# Side-chain chemistry at a nanobody interface with a TfoX/Sxy protein

This site on a bacterial TfoX/Sxy family protein poses a mixed chemical problem. Its helices interleave leucines with acidic and basic residues beside a proline-rich loop, so a binder must cover nonpolar surface while accommodating both kinds of charge.

Target sequence: MTYDERLAGRVRDLLGDQVEAEKRMFGGLAFMVAGRMACCVSGQGLLVKVGRAGFPELVELAHVEPMTMRDTVSDSWVRVGIDALQDERALRLWVDRGLAANPPKPGS

Starting nanobody: QVQLVESGGGLVQPGGSLRLSCAASGFNISESSFNWYRQVPGQGLEWVTSIFTEDFTIYADSVKGRFTVSRDNPKSTVSLQMNSLKPEDTGVYYCMAITYGRRATFHWGQGTQVTVSS

Computed backbone of the complex, before any changes:
């Protein structure tokens, strides 16, 4: 039940009024946007649903590992360690990816 | 106001090439990520590739090695070079960007049709 409150504040500031809710999930704080979780600040890092199609490349980046829930290793979610999130461009990259993995459909 | 406009679609034979463009206006594209999706008939929206700031790129496995995304910040355009095209690449291609003003907003182009057929 802990998460980096400064990181959560940075995510909140980035997402602005698009945040529909903040929910306690996965031992952290999940940010809900467009009817889905955009990301979750958990511990000293960020949980991001990157999607199965993007997962193979993104999981190979430094300070990135598959999300593990109980004994299940995800093939569509990653945990991004705080060391990869120090500047705002890095944070924006991961928030963008969380939003882009399952965006609102065009023309809907 | 933000606009994205795709162009460059068309009819091409298998093995051929096309270059799509996404022209952006109303924001500074150097600070934004861009994403390409395609709508395949009878299927949902499929992510194809993304280009982030500083030109980091990722690709879906189905297009890796054949497609190249790039950006030209002075011209406010993002391009998708599509080589070795296959019938399964047929679809309407959309570019999308997210801006972070007072709120995060999803911006889509109108789409451009790509048809790969004999």
């Amino acid at each position: 039940m802990t998460y980096d409150e400064r990181l959560a504040g940075r995510v909140r500031d980035l997402l602005g009024d698009q945040v529909e809710a903040e929910k306690r999930m996965f031992g952290g704080l999940a940010f809900m946007v467009a009817g889905r979780m955009a990301c979750c600040v958990s511990g000293q890092g960020l949980l991001v649903k990157v999607g199965r199609a993007g997962f193979p490349e993104l999981v190979e980046l430094a300070h990135v590992e598959p999300m593990t829930m109980r004994d299940t290793v995800s093939d569509s979610w990653v945990r991004v360690g705080i060391d990869a999130l120090q500047d705002e461009r890095a944070l924006r990259l991961w928030v963008d990816r969380g939003l882009a993995a399952n965006p609102p459909k065009p023309g809907s | 106001q933000v606009q994205l406009v795709e162009s460059g679609g068309g009819l091409v034979q298998p093995g051929g090439s096309l270059r799509l463009s996404c022209a952006a206006s109303g924001f500074n594209i150097s600070e934004s990520s861009f994403n390409w999706y395609r709508q395949v008939p009878g299927q949902g929206l499929e992510w194809v590739t993304s280009i982030f700031t500083e030109d980091f790129t990722i690709y879906a496995d189905s297009v890796k090695g054949r497609f190249t995304v790039s950006r030209d910040n002075p011209k406010s355009t993002v391009s998708l070079q599509m080589n070795s095209l296959k019938p399964e690449d047929t679809g309407v291609y959309y570019c999308m960007a997210i801006t972070y003003g007072r709120r995060a907003t999803f911006h889509w182009g109108q789409g451009t049709q790509v048809t790969v057929s004999s």

Every structure and binding effect described here is a computational prediction, not a measurement. Numbering is sequential along each chain and follows no antibody scheme. Each design mutates the baseline, the best binder so far.

## 1. Binder positions 56, 100 and 106

With phenylalanine 56 to threonine, tyrosine 100 to tryptophan and phenylalanine 106 to tryptophan, the design likely ranks below the baseline. Small, polar Thr56 gives up packing against target Leu58, Leu61 and Leu93, and Trp100 loses the hydrogen bond to target Asp96. These losses may outweigh Trp106's new hydrogen bond to the target's Leu99 backbone.

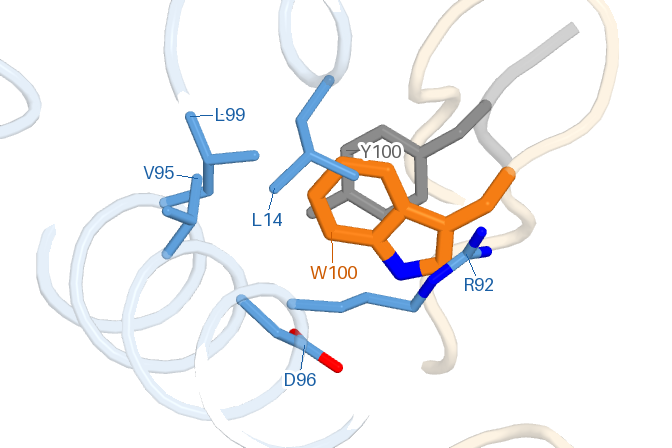
Tyrosine 100 (gray) to tryptophan (orange), with target Leu14, Arg92, Asp96 and Leu99 (blue). Throughout, dashed lines are the polar contacts of just the one model drawn; the text goes by what most predictions agree on, which may be fewer bonds.

## 2. Binder positions 54 and 104

Given glutamate 54 to tyrosine and alanine 104 to isoleucine, expected binding is essentially unaltered. Tyr54 trades a salt bridge with target Arg89 for a hydrogen bond and packing, while Ile104 reaches target Leu15 and Gln18. The added contacts bring no clear advantage, and the baseline stands.

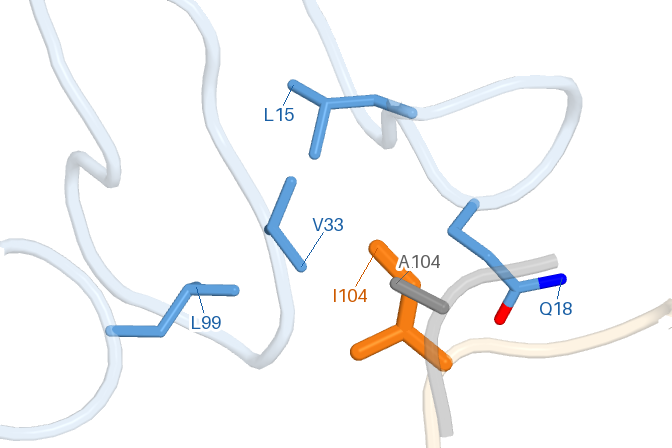
Alanine 104 to isoleucine, with target Leu15 and Gln18.

## 3. Binder positions 59, 100 and 106

If given tyrosine 59 to histidine, tyrosine 100 to phenylalanine and phenylalanine 106 to isoleucine, the nanobody is predicted to bind far worse. Phe100 lacks tyrosine's hydroxyl, and neither it nor binder Ser33 now hydrogen-bonds to target Asp96. Smaller Ile106 keeps target Pro104 but loses Leu99 and Pro103, while His59 drops the backbone hydrogen bond to target Glu57. Any of these could contribute.

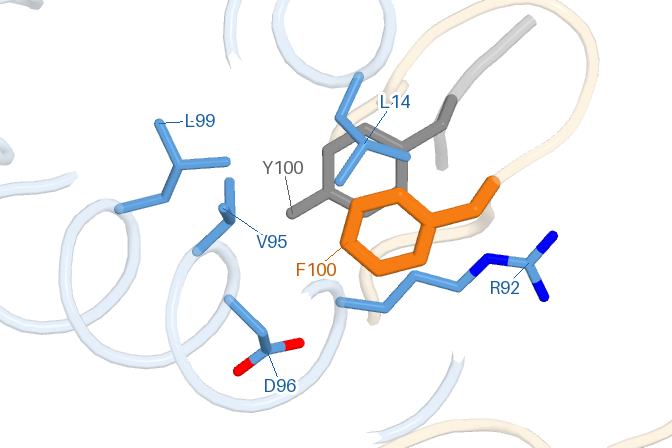
Tyrosine 100 to phenylalanine, with target Leu14, Arg92 and Asp96.

## 4. Binder positions 33, 100 and 106

Under serine 33 to glycine, tyrosine 100 to phenylalanine and phenylalanine 106 to leucine, predicted binding is severely impaired. The complex cannot be modelled reliably. Removing both hydroxyls that engaged target Asp96 is a plausible cause, as is removing the ring beside target Pro103.

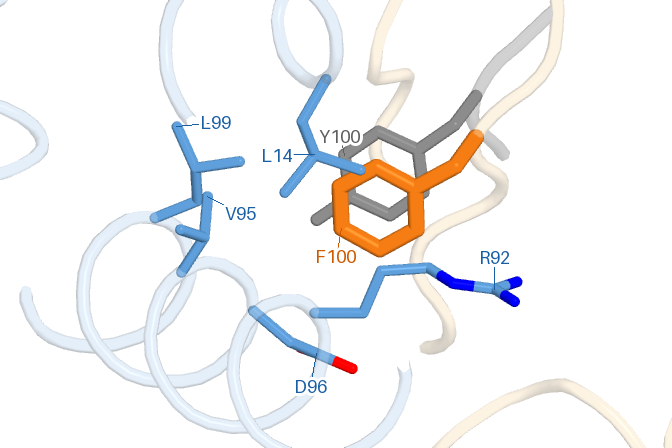
Tyrosine 100 to phenylalanine, with target Arg92, Asp96 and Leu99.

## 5. Binder positions 56, 59 and 102

With phenylalanine 56 to leucine, tyrosine 59 to isoleucine and arginine 102 to histidine, computed binding comes out about equal to the baseline. Leu56 retains nonpolar contact with target Leu61, and His102 stays peripheral. Ile59 still hydrogen-bonds to target Glu57 through its backbone, so that bond does not require tyrosine. The starting design remains the baseline.

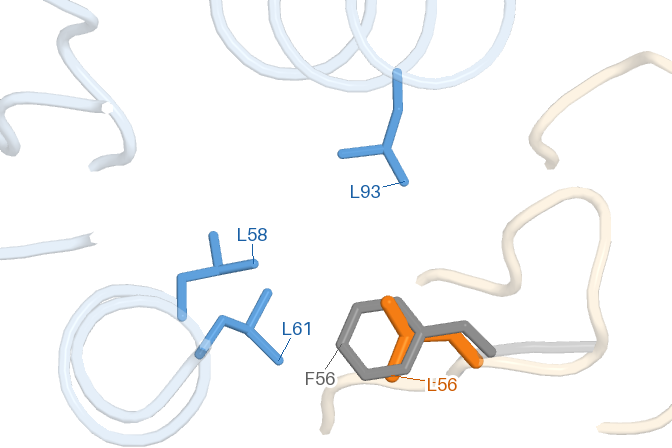
Phenylalanine 56 to leucine, with target Leu58, Leu61 and Leu93.

## 6. Binder positions 54 and 58

With glutamate 54 to tyrosine and isoleucine 58 to aspartate, the design likely ranks above the baseline. Nonpolar Ile58 lay against target Glu57, Leu58 and Arg97, whereas Asp58 forms a salt bridge with that arginine. Tyr54 rests against target Arg89 in place of the former salt bridge. Because Tyr54 also appears in the neutral design 2, the new charge pair is the likelier cause, though it is not isolated. Both mutations carry forward.

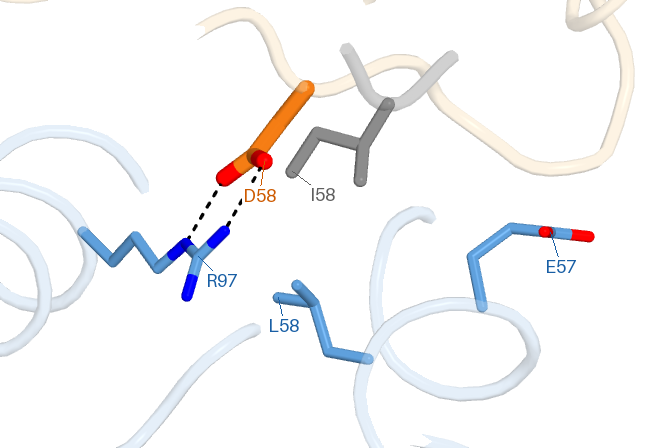
Isoleucine 58 to aspartate, with target Glu57, Leu58 and Arg97.

## 7. Binder positions 50 and 96

Given serine 50 to valine and methionine 96 to glutamine, expected binding is greatly diminished. In the baseline, Ser50 only grazes target Ala100, and Met96 only grazes target Pro103. No dependable bound structure emerges, and these light contacts do not explain the loss.

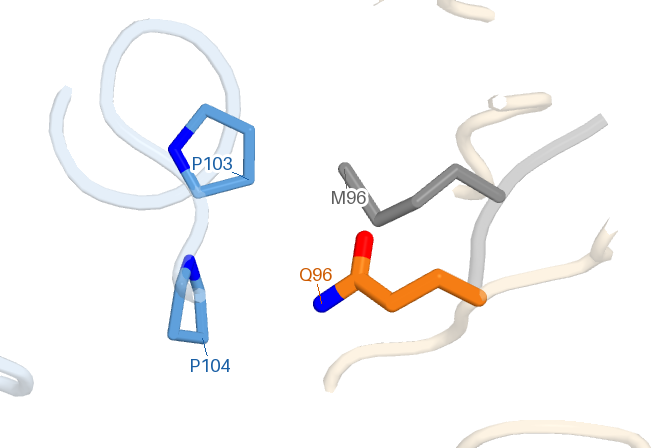
Methionine 96 to glutamine, with target Pro103 and Pro104.

## 8. Binder positions 33, 53 and 104

If given serine 33 to proline, threonine 53 to isoleucine and alanine 104 to isoleucine, the nanobody is predicted to bind much as before. Where contact was faint or unsteady, Pro33 now meets target Asp96, Ile53 meets target Arg92, and Ile104 meets target Gln18 and Val33. This extra packing apparently adds little, and the mutations are not retained.

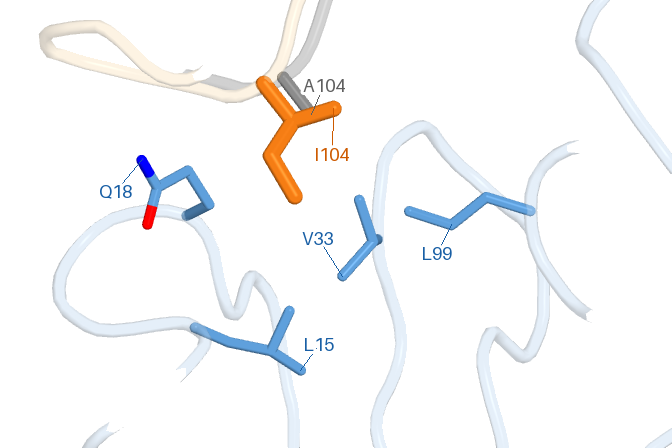
Alanine 104 to isoleucine, with target Gln18 and Val33.

## 9. Binder positions 29, 102 and 106

Under isoleucine 29 to phenylalanine, arginine 102 to threonine and phenylalanine 106 to tryptophan, predicted binding is improved. Trp106 keeps target Leu99, Pro103 and Pro104 and exchanges Ala34 for Val33 and Arg36. Its indole, unlike phenylalanine's ring, can donate a hydrogen bond, and one forms to the target's Leu99 backbone.

Thr102 adds a backbone hydrogen bond to target Gln18, binder Glu31 gains a salt bridge with target Arg92, and position 29 still makes no lasting contact. Credit cannot be separated, and Trp106 also occurs in the poorer design 1. All three mutations carry forward.

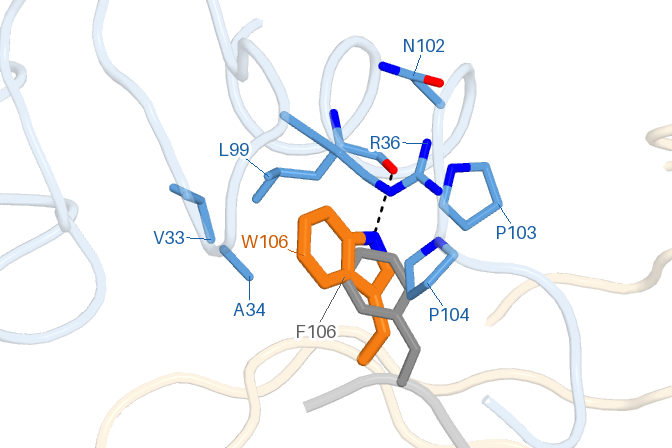
Phenylalanine 106 to tryptophan, with target Val33, Arg36, Leu99, Pro103 and Pro104.

## 10. Binder positions 35 and 100

With asparagine 35 to tryptophan and tyrosine 100 to serine, computed binding comes out far weaker than the baseline. Tyr100 spanned target Leu14, Leu15 and Arg92 and hydrogen-bonded to Asp96, which serine appears too short to do. Trp35's new packing against target Asp96 and Ala100 does not compensate.

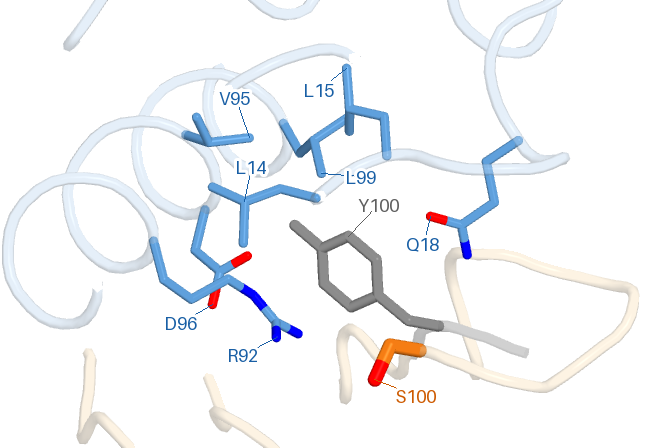
Tyrosine 100 to serine, with target Leu14, Leu15, Arg92 and Asp96.

## 11. Binder positions 58, 100 and 105

With aspartate 58 to glutamate, tyrosine 100 to serine and threonine 105 to serine, the design likely ranks far below the baseline. Glu58 preserves the salt bridge to target Arg97, which points toward the serines as the cause. Ser100 again forfeits the tyrosine's contacts, and Ser105 loses a hydrogen bond to target Gln18 and packing against Val33 and Leu99.

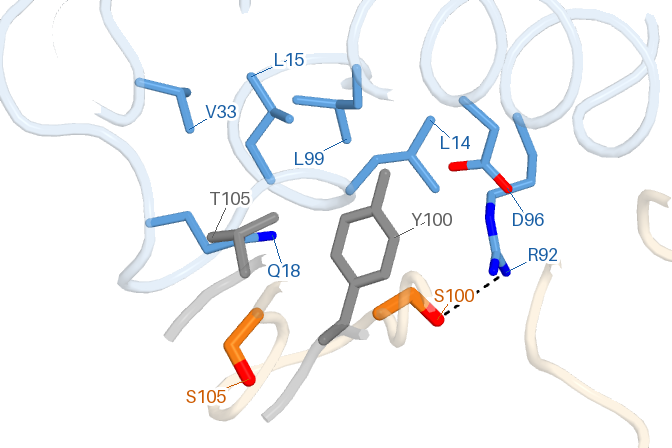
Tyrosine 100 to serine and threonine 105 to serine, with target Gln18, Val33, Arg92 and Asp96.

## 12. Binder positions 99, 104 and 106

Given threonine 99 to serine, alanine 104 to threonine and tryptophan 106 to valine, expected binding is sharply diminished. Of the indole's contacts, Val106 retains only target Pro104, probably the main cost. Binder position 99 had little contact to lose, and Thr104's new hydrogen bond to the target's Leu14 backbone does not rescue the design.

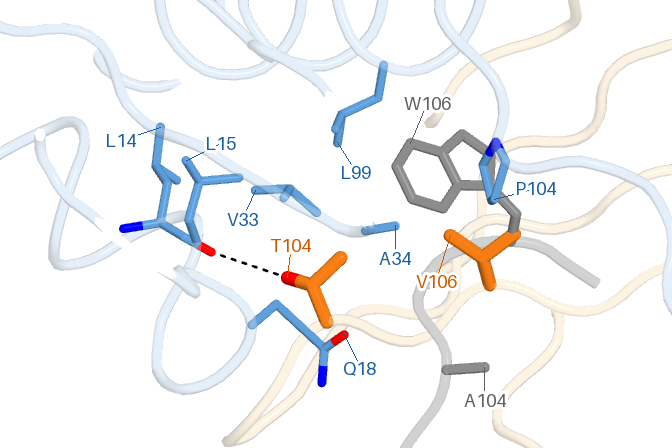
Tryptophan 106 to valine and alanine 104 to threonine, with target Leu14, Gln18, Leu99 and Pro104.

## 13. Binder positions 35 and 56

If given asparagine 35 to serine and phenylalanine 56 to isoleucine, the nanobody is predicted to bind about equally well. Ser35 remains marginal beside target Ala100. Ile56 covers target Leu93 as phenylalanine did, suggesting that nonpolar bulk suffices here. The baseline is unchanged.

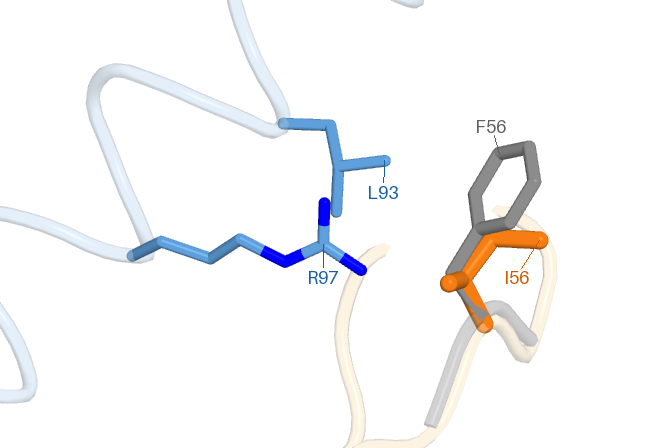
Phenylalanine 56 to isoleucine, with target Leu93 and Arg97.

## 14. Binder positions 33 and 52

Under serine 33 to alanine and phenylalanine 52 to lysine, predicted binding is strongly impaired. Ala33 loses the hydrogen bond to target Asp96. Lys52 keeps target Leu93 but not the ring's contacts with Asp96 and Arg97, and its positive charge may sit poorly near that arginine.

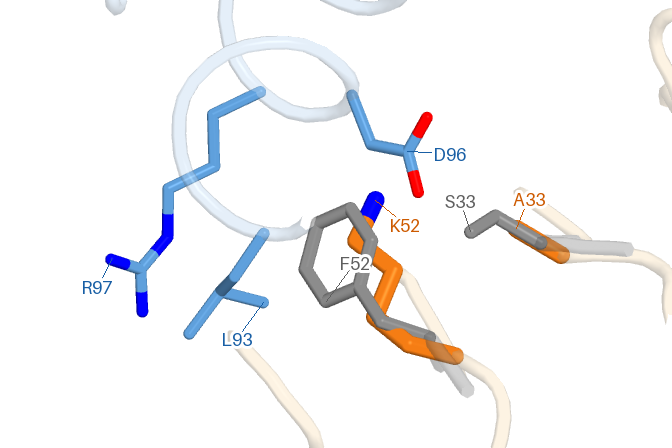
Phenylalanine 52 to lysine and serine 33 to alanine, with target Leu93, Asp96 and Arg97.

## 15. Binder positions 52, 59 and 101

With phenylalanine 52 to leucine, tyrosine 59 to leucine and glycine 101 to glutamate, computed binding comes out much weaker than the baseline. Leu52 holds target Leu93 and Arg97 but loses Asp96, and binder Glu31 loses its salt bridge with target Arg92. Binder positions 59 and 101 make little contact before or after. The contacts explain the drop only partly; replacing a flexible glycine might also strain the loop.

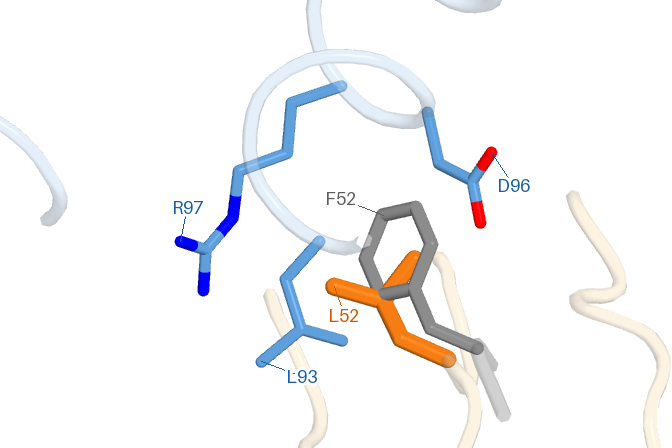
Phenylalanine 52 to leucine, with target Leu93, Asp96 and Arg97.

## 16. Binder positions 50, 100 and 103

With serine 50 to glutamate, tyrosine 100 to glutamine and arginine 103 to isoleucine, the design likely ranks far below the baseline. Its placement on the target is uncertain. Binder Arg103 had no stable contact, so likelier causes are the lost Tyr100 ring or a larger, charged residue near target Ala100.

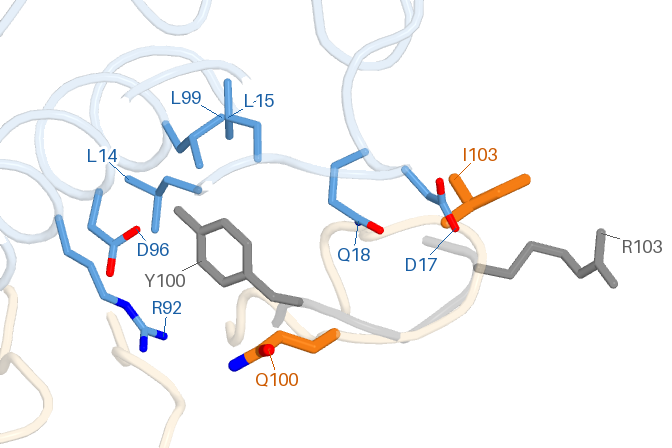
Tyrosine 100 to glutamine and arginine 103 to isoleucine, overlaid on the baseline's pose, with target Leu14, Gln18, Arg92 and Asp96.

## The resulting binder

Design 9 is the best overall and is predicted to bind far better than the start. It carries isoleucine 29 to phenylalanine, glutamate 54 to tyrosine, isoleucine 58 to aspartate, arginine 102 to threonine and phenylalanine 106 to tryptophan.

Final sequence: QVQLVESGGGLVQPGGSLRLSCAASGFNFSESSFNWYRQVPGQGLEWVTSIFTYDFTDYADSVKGRFTVSRDNPKSTVSLQMNSLKPEDTGVYYCMAITYGTRATWHWGQGTQVTVSS

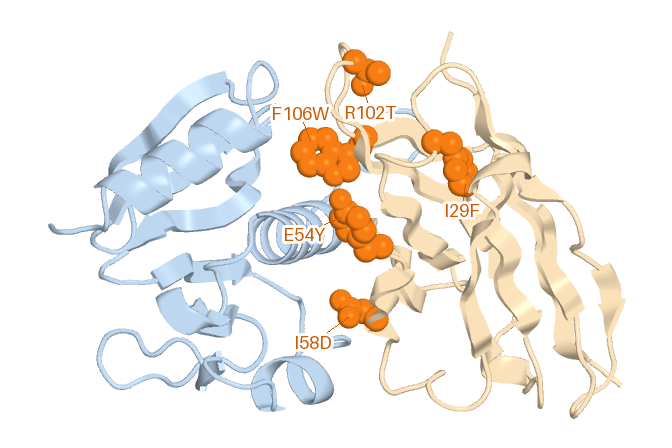
The final complex, with the target pale blue, the binder pale orange and mutated side chains as orange spheres.

## What the predictions favor

Every design combines mutations, so individual preferences are inferences. The predictions favor three aromatic binder residues along the target's Arg92 to Leu99 helical stretch: Phe52 against target Leu93, Asp96 and Arg97, Tyr100 hydrogen-bonded to target Asp96, and Trp106 spanning target Leu99 and the proline-rich loop. Binder Tyr37, Leu45, Tyr94 and Trp108 also cover that loop but are untested.

Around this core, the predictions favor an acidic residue at binder position 58 facing target Arg97, and nonpolar bulk at binder position 56. Binder positions 54 and 104 appear more permissive. The predictions disfavor designs that replace the binder's Phe52 or Tyr100, put an aliphatic side chain at 106 or, less certainly, enlarge Ser50.